Scientist: How does a nanobody grip a site where an exposed strand, with both greasy and charged side chains, runs beside a partly hydrophobic helix? That is the problem posed by this AsnC family protein from Palleronia.

The target sequence: MMNCVFIHLRCRPGSTYRVADALALKELHSELYSTSGDWDLLMKVYIPEGQDVGRFINDNFLDIEDIERSLTTLTFKAF

The starting nanobody: QVQLQESGGGLVQAGGSLRLSCAASGSPYVINLMGWYRQAPGKEREFVAGILIDGRTEYADSVKGRFTISRDNAKNTVYLQMNSLKPEDTAVYYCAVGFEFLFNLPLDREEDYDYWGQGTQVTVSS

Predicted structure:
């Protein structure tokens, strides 16, 4: 069983589409959207049960230099 | 909302040790950032130590080598091991948590901490 999380990303100004391209190459997300407001991208990912979310971010996204911040929501139930 | 429960403060003689704990509950987001600040009477609150969920840490210069921050991600709990305590470490210690992962940003910016504990008194006698 995998846990679904939503990760908001804030990117360096002007870099959002380059970040989206880099994320696409990682092939980790099921959905990725550009969004309005204080965040630039919203990413839906499935994390294997028991895997540490912090290690997941570290292992997969730290090498994308234009990402400045992220916010990870929890999910409890799908409908 | 997020509730923070601090424990472990108290009175200790100089040279002694204390271990502070702070457990977070009720968070709607993953807690990426956890940290400790302190405030002595008549002084401004100052950064002590911070830790990100991936294990990256930062320390104030005044505590490097004496204090160690750690976290248990499964319990949403942050710890501060304080060794070689000095009278100037006397303060109210506050835990704080932030929701955002900070990729290449420092951990000592107060604006990145979203919730703050009530504080626990640490008193170091000579």
């Amino acid at each position: 069983m995998m846990n679904c999380v939503f990760i908001h990303l804030r990117c360096r100004p002007g870099s959002t589409y380059r970040v989206a391209d880099a994320l696409a190459l990682k092939e980790l997300h099921s959905e990725l959207y550009s969004t309005s407001g204080d965040w630039d991208l919203l990413m839906k990912v499935y994390i294997p049960e028991g895997q540490d979310v912090g290690r997941f971010i570290n292992d997969n996204f730290l090498d994308i230099e234009d990402i400045e911040r992220s916010l990870t929501t929890l999910t409890f139930k799908a409908f | 909302q997020v509730q923070l429960q601090e424990s472990g403060g108290g009175l200790v003689q100089a040279g002694g040790s204390l271990r502070l704990s702070c457990a977070a509950s009720g968070s709607p987001y993953v807690i990426n950032l956890m940290g400790w600040y302190r405030q002595a009477p008549g002084k401004e609150r100052e950064f002590v130590a911070g830790i990100l969920i991936d294990g990256r840490t930062e320390y104030a210069d005044s505590v490097k080598g004496r204090f160690t921050i750690s976290r248990d991600n499964a319990k949403n709990t942050v710890y501060l091991q304080m060794n070689s305590l000095k009278p100037e470490d006397t303060a109210v210690y506050y835990c704080a948590v932030g929701f955002e992962f900070l990729f290449n940003l420092p951990l000592d910016r107060e604006e990145d901490y979203d919730y703050w504990g009530q504080g626990t008194q640490v008193t170091v006698s000579s």

Colleague: It has to satisfy backbone hydrogen-bonding groups, cover nonpolar surface and accommodate the charges together. All structures and binding outcomes here come from computation, with nothing measured. Numbering is sequential along each chain, without an antibody scheme.

At the start, the binder's CDR1 and CDR3 loops make backbone hydrogen bonds to the target strand spanning Glu68 to Leu74, while CDR2 meets the helix around target Gly54 and Asn58. Each step swaps binder residues in the working design, the best so far.

Scientist: Should I expect proline 28 to isoleucine, asparagine 32 to aspartate, aspartate 54 to glutamine and aspartate 112 to arginine to leave binding intact, or change it?

Colleague: Change it, much for the worse, by prediction. Ile28 gains a backbone hydrogen bond to target Leu74, but Gln54 loses the hydrogen bond to target Asn58, and Arg112 gives up the salt bridge to target Arg69. Those losses may outweigh the gain, though no swap is isolated.

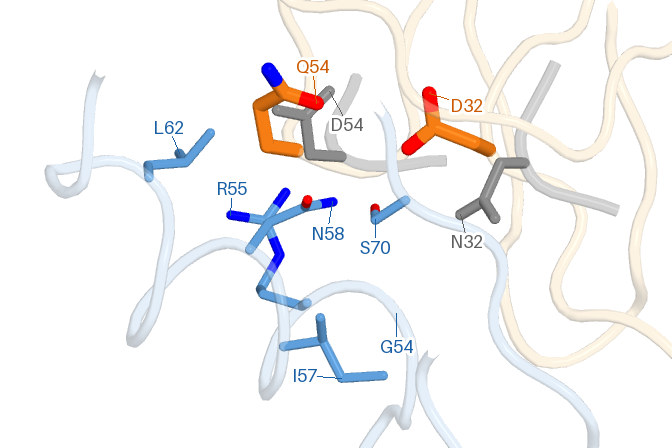
Aspartate 54 to glutamine and asparagine 32 to aspartate near target Ile57, Asn58 and Ser70, with old side chains gray, new ones orange and target residues blue. Here and below, any dashes link polar atoms that lie close in one sampled model; a bond that most other predictions lack is treated as absent in the text.

Scientist: Are phenylalanine 101 to isoleucine, leucine 102 to valine, phenylalanine 103 to tyrosine and aspartate 112 to leucine tolerated without loss of affinity?

Colleague: No, predicted affinity falls. These CDR3 swaps preserve the backbone bonds, and Tyr103 adds a hydrogen bond to target Ser70. However, positions 101 and 103 both leave target Ile57 and Leu62, and the salt bridge from 112 disappears.

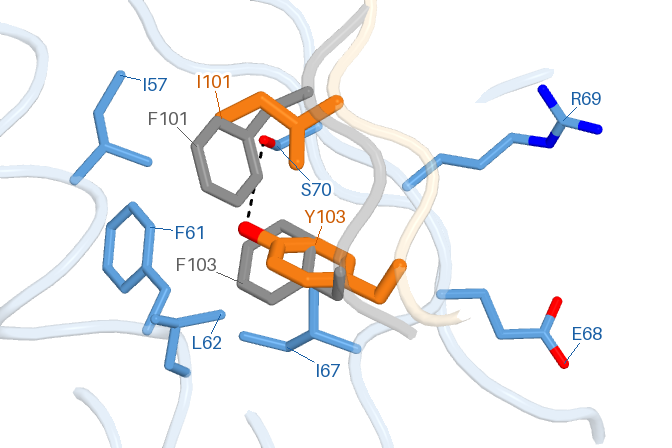
Phenylalanine 103 to tyrosine and phenylalanine 101 to isoleucine, with target Ile57, Phe61, Leu62 and Ser70.

Scientist: Briefly: leucine 102 to proline and binding?

Colleague: Impairs it, in the model. Leu102 lies against target Arg69, which proline only grazes. Binder Phe103 also loses its backbone bond to target Glu68, so proline's rigid ring probably distorts the pairing.

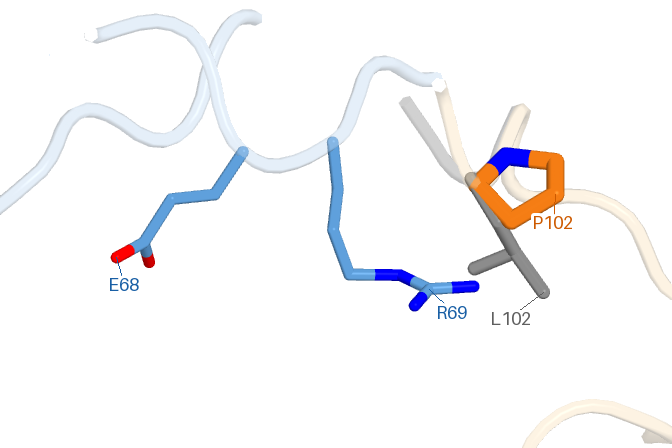
Leucine 102 to proline beside target Glu68 and Arg69.

Scientist: What should I expect from isoleucine 53 to leucine, aspartate 54 to isoleucine, leucine 102 to isoleucine and leucine 105 to phenylalanine?

Colleague: A large change for the worse in predicted binding. Leu53 and Ile102 keep their target partners. Ile54 reaches target Leu62 but cannot hydrogen-bond to Asn58, and Phe105 only skims target Arg69, where leucine fits closely. Either could contribute.

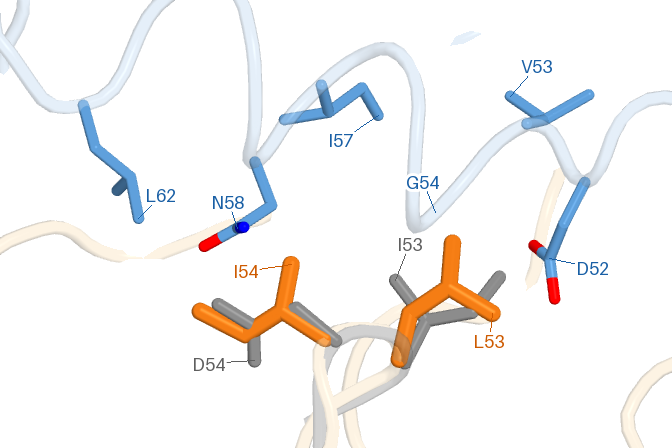
Aspartate 54 to isoleucine and isoleucine 53 to leucine, with target Gly54, Asn58 and Leu62.

Scientist: Is leucine 105 to arginine tolerated?

Colleague: No, computed affinity is lost. A nonpolar contact with target Arg69 gives way to a positive charge close to it, and binder Leu102 loses its hold there too. Repulsion is a likely cause.

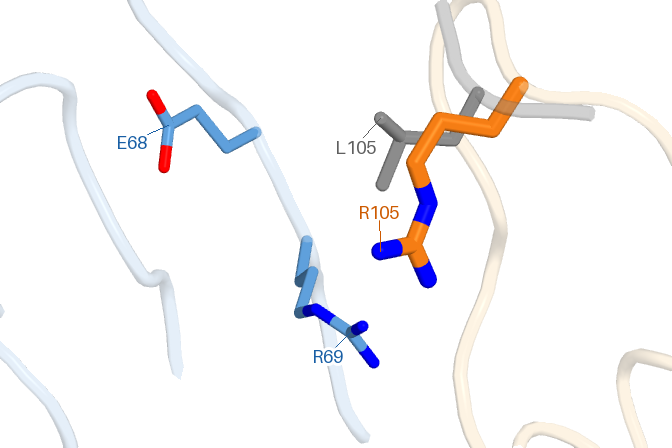
Leucine 105 to arginine near target Glu68 and Arg69.

Scientist: Briefly: phenylalanine 103 to serine?

Colleague: It severely impairs predicted binding. The ring nestles among target Ile57, Phe61, Leu62 and Ile67 and against the strand. Serine keeps only the contact and backbone bond with target Glu68, which suggests that filling this hydrophobic pocket matters greatly.

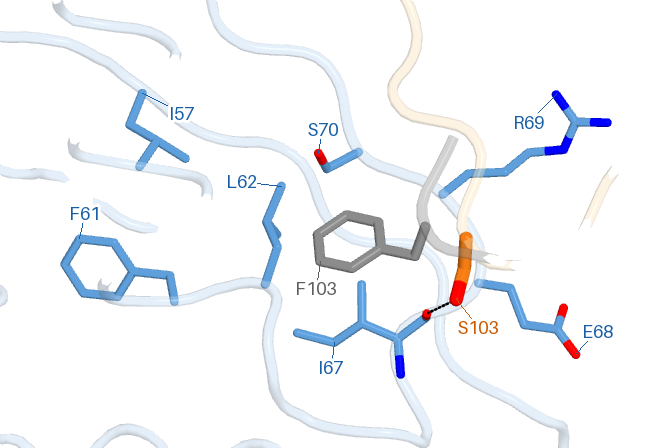
Phenylalanine 103 to serine, with target Ile57, Phe61, Leu62, Ile67 and Glu68.

Scientist: Should I expect leucine 105 to valine to leave binding intact?

Colleague: No, the prediction worsens. Valine makes no lasting contact with the target. It is nonpolar like leucine, but apparently too short to reach target Arg69.

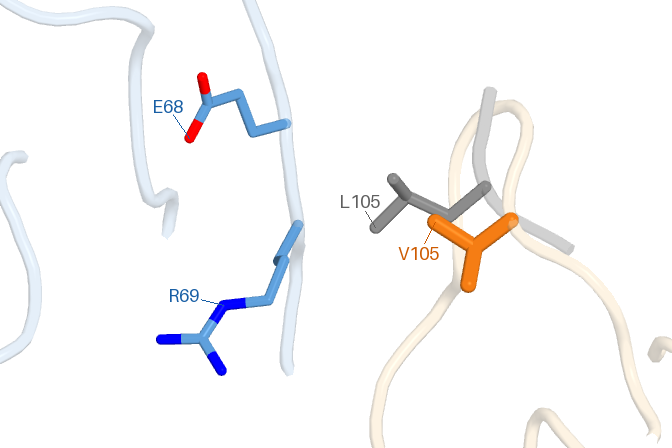
Leucine 105 to valine near target Glu68 and Arg69.

Scientist: Is leucine 102 to phenylalanine tolerated?

Colleague: No, modelled affinity drops sharply. The ring still meets target Arg69, but binder Phe99, Phe101 and Phe103 lose target Leu71, Ile57 and Phe61, respectively. The extra bulk seems to unseat the loop.

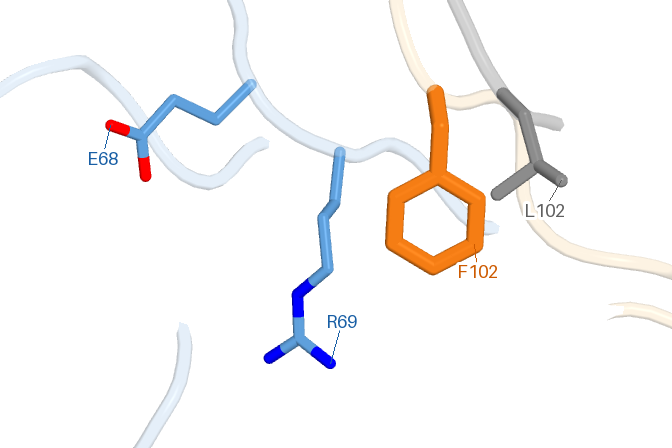
Leucine 102 to phenylalanine beside target Glu68 and Arg69.

Scientist: And binding with isoleucine 53 to leucine, phenylalanine 99 to glutamate, arginine 109 to serine and aspartate 112 to threonine?

Colleague: Greatly impaired, by prediction. Ser109 removes a like charge near target Arg69, but Thr112 removes a salt bridge to it. Glu99 hardly engages target Leu71, which the ring covers, and Leu53 stays at target Gly54. Binder Asn73, in the framework, also loses its hydrogen bond to target Asp52. The blame cannot be apportioned.

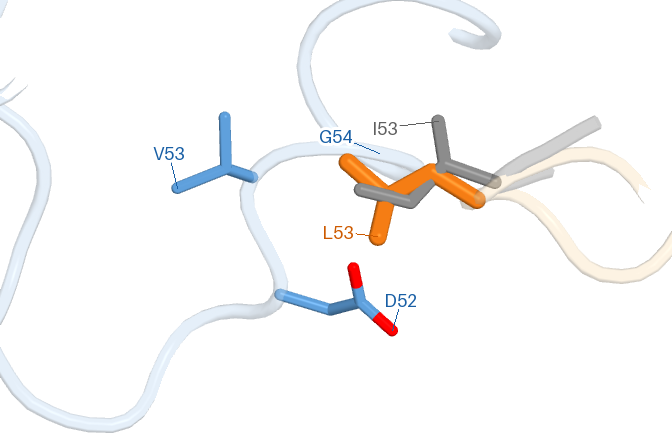
Isoleucine 53 to leucine, with target Asp52, Val53 and Gly54.

Scientist: Should I expect a change from tyrosine 29 to valine, leucine 102 to glutamate, phenylalanine 103 to tryptophan and leucine 105 to serine?

Colleague: Yes, predicted binding is far worse. The original residues cover target Leu71, Thr73, Arg69 and the hydrophobic pocket. The variant has no reliable placement on the target, so I cannot describe its contacts.

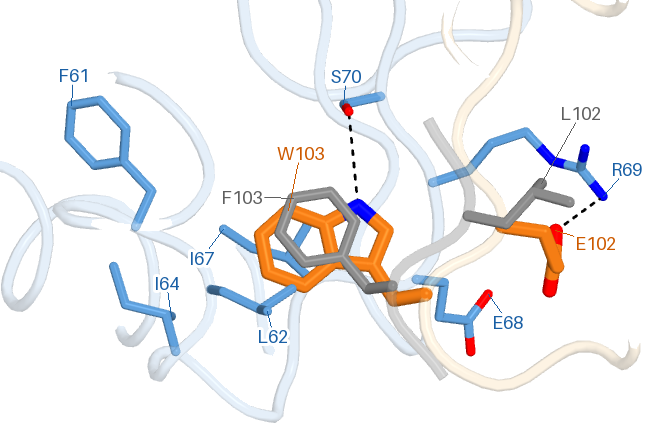
Phenylalanine 103 to tryptophan and leucine 102 to glutamate, with target Phe61, Leu62, Ile67 and Arg69.

Scientist: Is isoleucine 53 to tyrosine tolerated?

Colleague: No, a lot of predicted affinity is lost. Tyrosine keeps the contact with target Gly54 and adds a hydrogen bond to target Asp52, while binder Asn73 loses its own. Binder Phe101 and Phe103 shift contacts too. Perhaps the ring is too large where the helix approaches so closely.

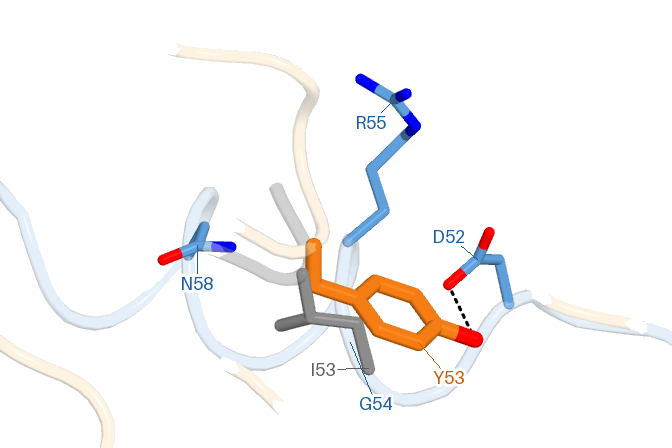
Isoleucine 53 to tyrosine, with target Asp52 and Gly54.

Scientist: Briefly: tyrosine 29 to leucine?

Colleague: It impairs computed binding heavily. Both side chains rest against target Leu71 and Thr73, so the contacts don't explain it. A flat ring might suit that strand surface better.

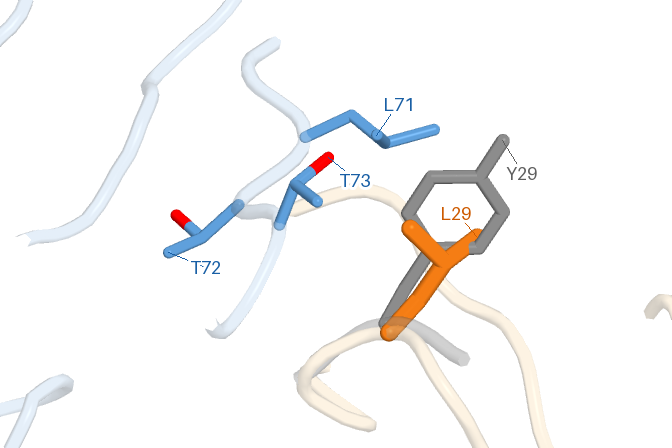
Tyrosine 29 to leucine, with target Leu71, Thr72 and Thr73.

Scientist: Should I expect asparagine 32 to serine to change binding?

Colleague: Yes, for the better, by prediction, and this becomes the working design. Asn32 merely brushes target Ile57 and Ser70, and serine has no regular partner. With no new contact to explain the gain, I can only guess that the smaller residue eases crowding.

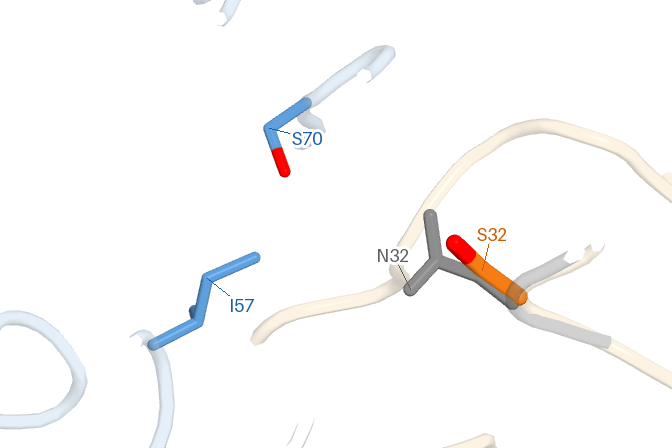
Asparagine 32 to serine near target Ile57 and Ser70.

Scientist: Are tyrosine 29 to serine, valine 30 to leucine, isoleucine 53 to asparagine and aspartate 54 to glutamine tolerated?

Colleague: No, expected affinity declines. Ser29 leaves target Leu71 and Thr73, Leu30 loses the backbone bond to target Thr72, and Gln54 loses the hydrogen bond to target Asn58. Asn53 stays against target Gly54. The drop is milder than with Leu29 alone, so losing the ring has no fixed cost.

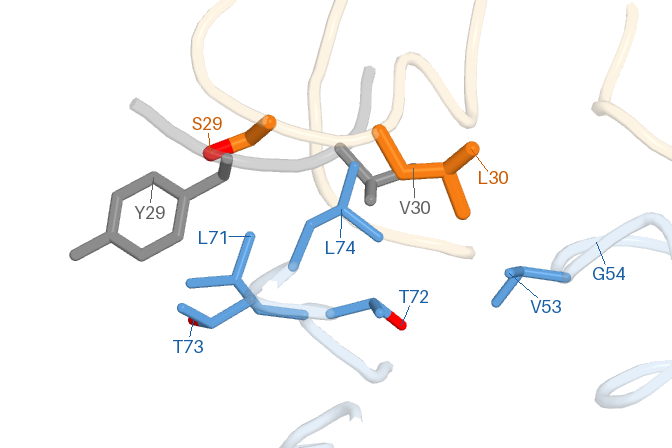
Valine 30 to leucine and tyrosine 29 to serine, with target Val53, Leu71, Thr72 and Thr73.

Scientist: Briefly: tyrosine 29 to histidine?

Colleague: Little or no predicted effect, so the working design keeps tyrosine. Histidine's ring covers target Leu71 and Thr73 too, and adds a hydrogen bond to Thr73. Binder Asp54 loses some contact with target Asn58, possibly offsetting that.

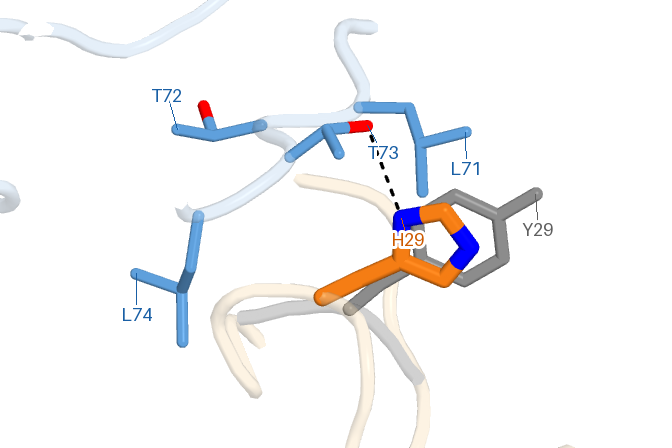
Tyrosine 29 to histidine, with target Leu71 and Thr73.

Scientist: What should I expect from isoleucine 53 to alanine, phenylalanine 99 to proline, phenylalanine 101 to tyrosine and aspartate 112 to serine?

Colleague: Much weaker predicted binding. The swaps alter residues that meet target Gly54, Leu71, Ile57 and Arg69, and the model settles on no trustworthy arrangement. Proline could disrupt CDR3, but that is conjecture.

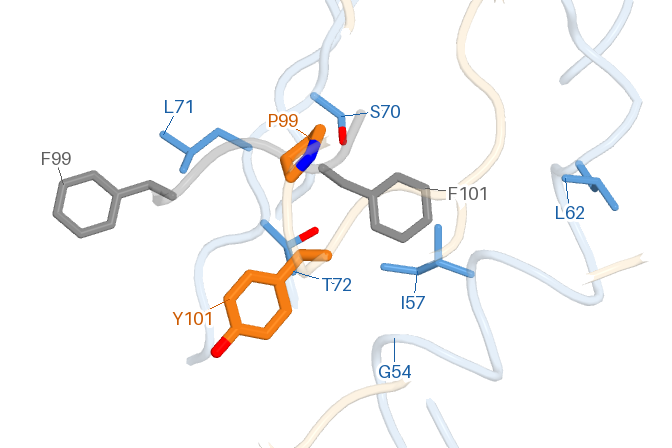
Phenylalanine 101 to tyrosine and phenylalanine 99 to proline, with target Ile57, Leu62 and Leu71.

Scientist: Are tyrosine 29 to valine, aspartate 54 to asparagine, phenylalanine 99 to proline and leucine 102 to glutamate tolerated?

Colleague: No, computed affinity falls steeply. Both rings over target Leu71 are replaced, along with partners of target Asn58 and Arg69. The complex is again too uncertain to read, so no single swap can be judged.

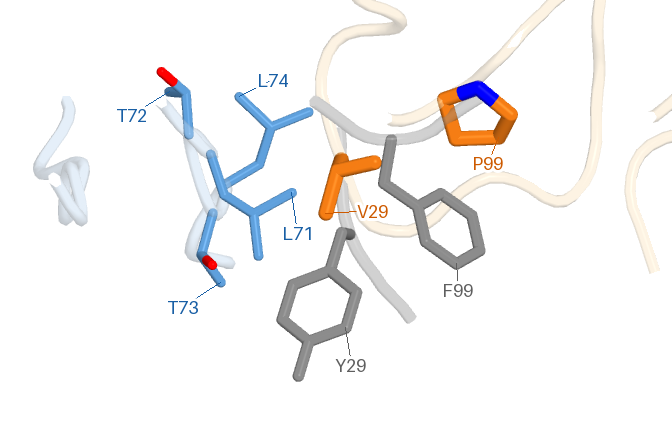
Tyrosine 29 to valine and phenylalanine 99 to proline, with target Leu71 and Thr73.

Scientist: Briefly: aspartate 54 to asparagine alone?

Colleague: Improves predicted binding, and it joins Ser32 in the working design. The contacts with target Gly54 and Asn58 are unchanged, hydrogen bond included, so they don't account for it. Asparagine has aspartate's reach without its charge, and may be cheaper to shield from water.

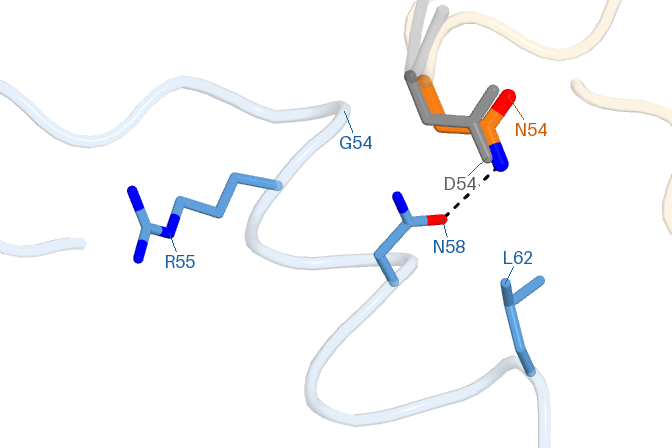
Aspartate 54 to asparagine, with target Gly54 and Asn58.

Scientist: Should I expect proline 28 to isoleucine, tyrosine 29 to histidine, phenylalanine 99 to leucine and phenylalanine 103 to tyrosine to change binding?

Colleague: Yes, for the better in the model, and all are carried forward. Ile28 has the backbone NH that proline lacks, and forms a backbone bond with target Leu74. His29 hydrogen-bonds to target Thr73. Tyr103 bonds to target Ser70 and this time keeps the pocket contacts. Against that, Leu99 only grazes target Leu71, and binder Phe101 loses target Leu62. The new hydrogen bonds plausibly help, but the credit belongs to the group.

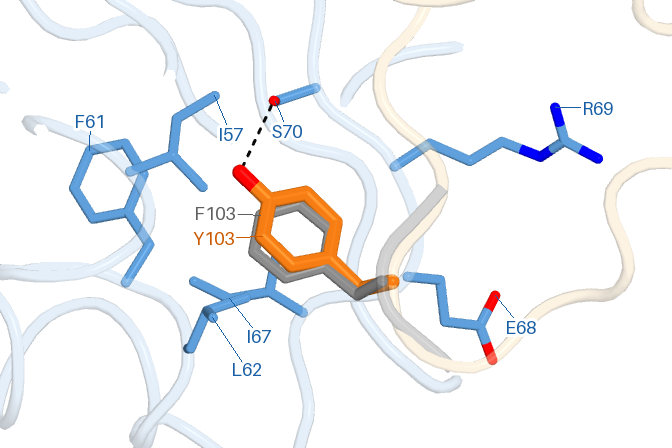
Phenylalanine 103 to tyrosine, with target Ile57, Phe61, Leu62, Ile67 and Ser70.

Scientist: Which design is best overall?

Colleague: That one, with Ile28, His29, Ser32, Asn54, Leu99 and Tyr103. It is predicted to bind far better than the starting nanobody, with a confidently modelled interface.

Its sequence: QVQLQESGGGLVQAGGSLRLSCAASGSIHVISLMGWYRQAPGKEREFVAGILINGRTEYADSVKGRFTISRDNAKNTVYLQMNSLKPEDTAVYYCAVGLEFLYNLPLDREEDYDYWGQGTQVTVSS

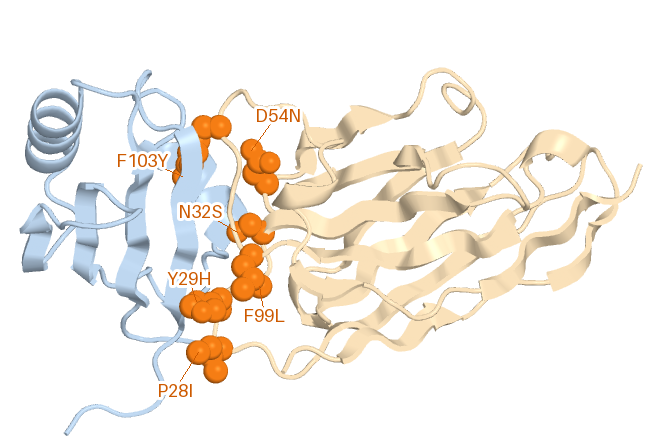
The final complex, with the target pale blue, the binder pale orange and side chains that differ from the start as orange spheres.

Scientist: So what does this target want from a binder?

Colleague: The predictions favor backbone pairing along its exposed strand: binder 28 with target Leu74, 30 with Thr72, 101 with Ser70 and 103 with Glu68. They favor phenylalanine or tyrosine at binder 103 to fill the hydrophobic pocket, with Phe101 alongside, and tyrosine or histidine at 29 over target Leu71 and Thr73.

Around target Arg69, they favor leucines at binder 102 and 105. The best design also keeps salt bridges from its Glu100 and Asp112, though neither is tested alone. Toward the helix, they favor isoleucine at binder 53 and neutral, hydrogen-bonding asparagine at 54, with a small serine at 32 in CDR1.

They disfavor leucine at 29, tyrosine at 53, proline or a bulky ring at 102, a tiny residue at 103, and a shorter or positively charged side chain at 105.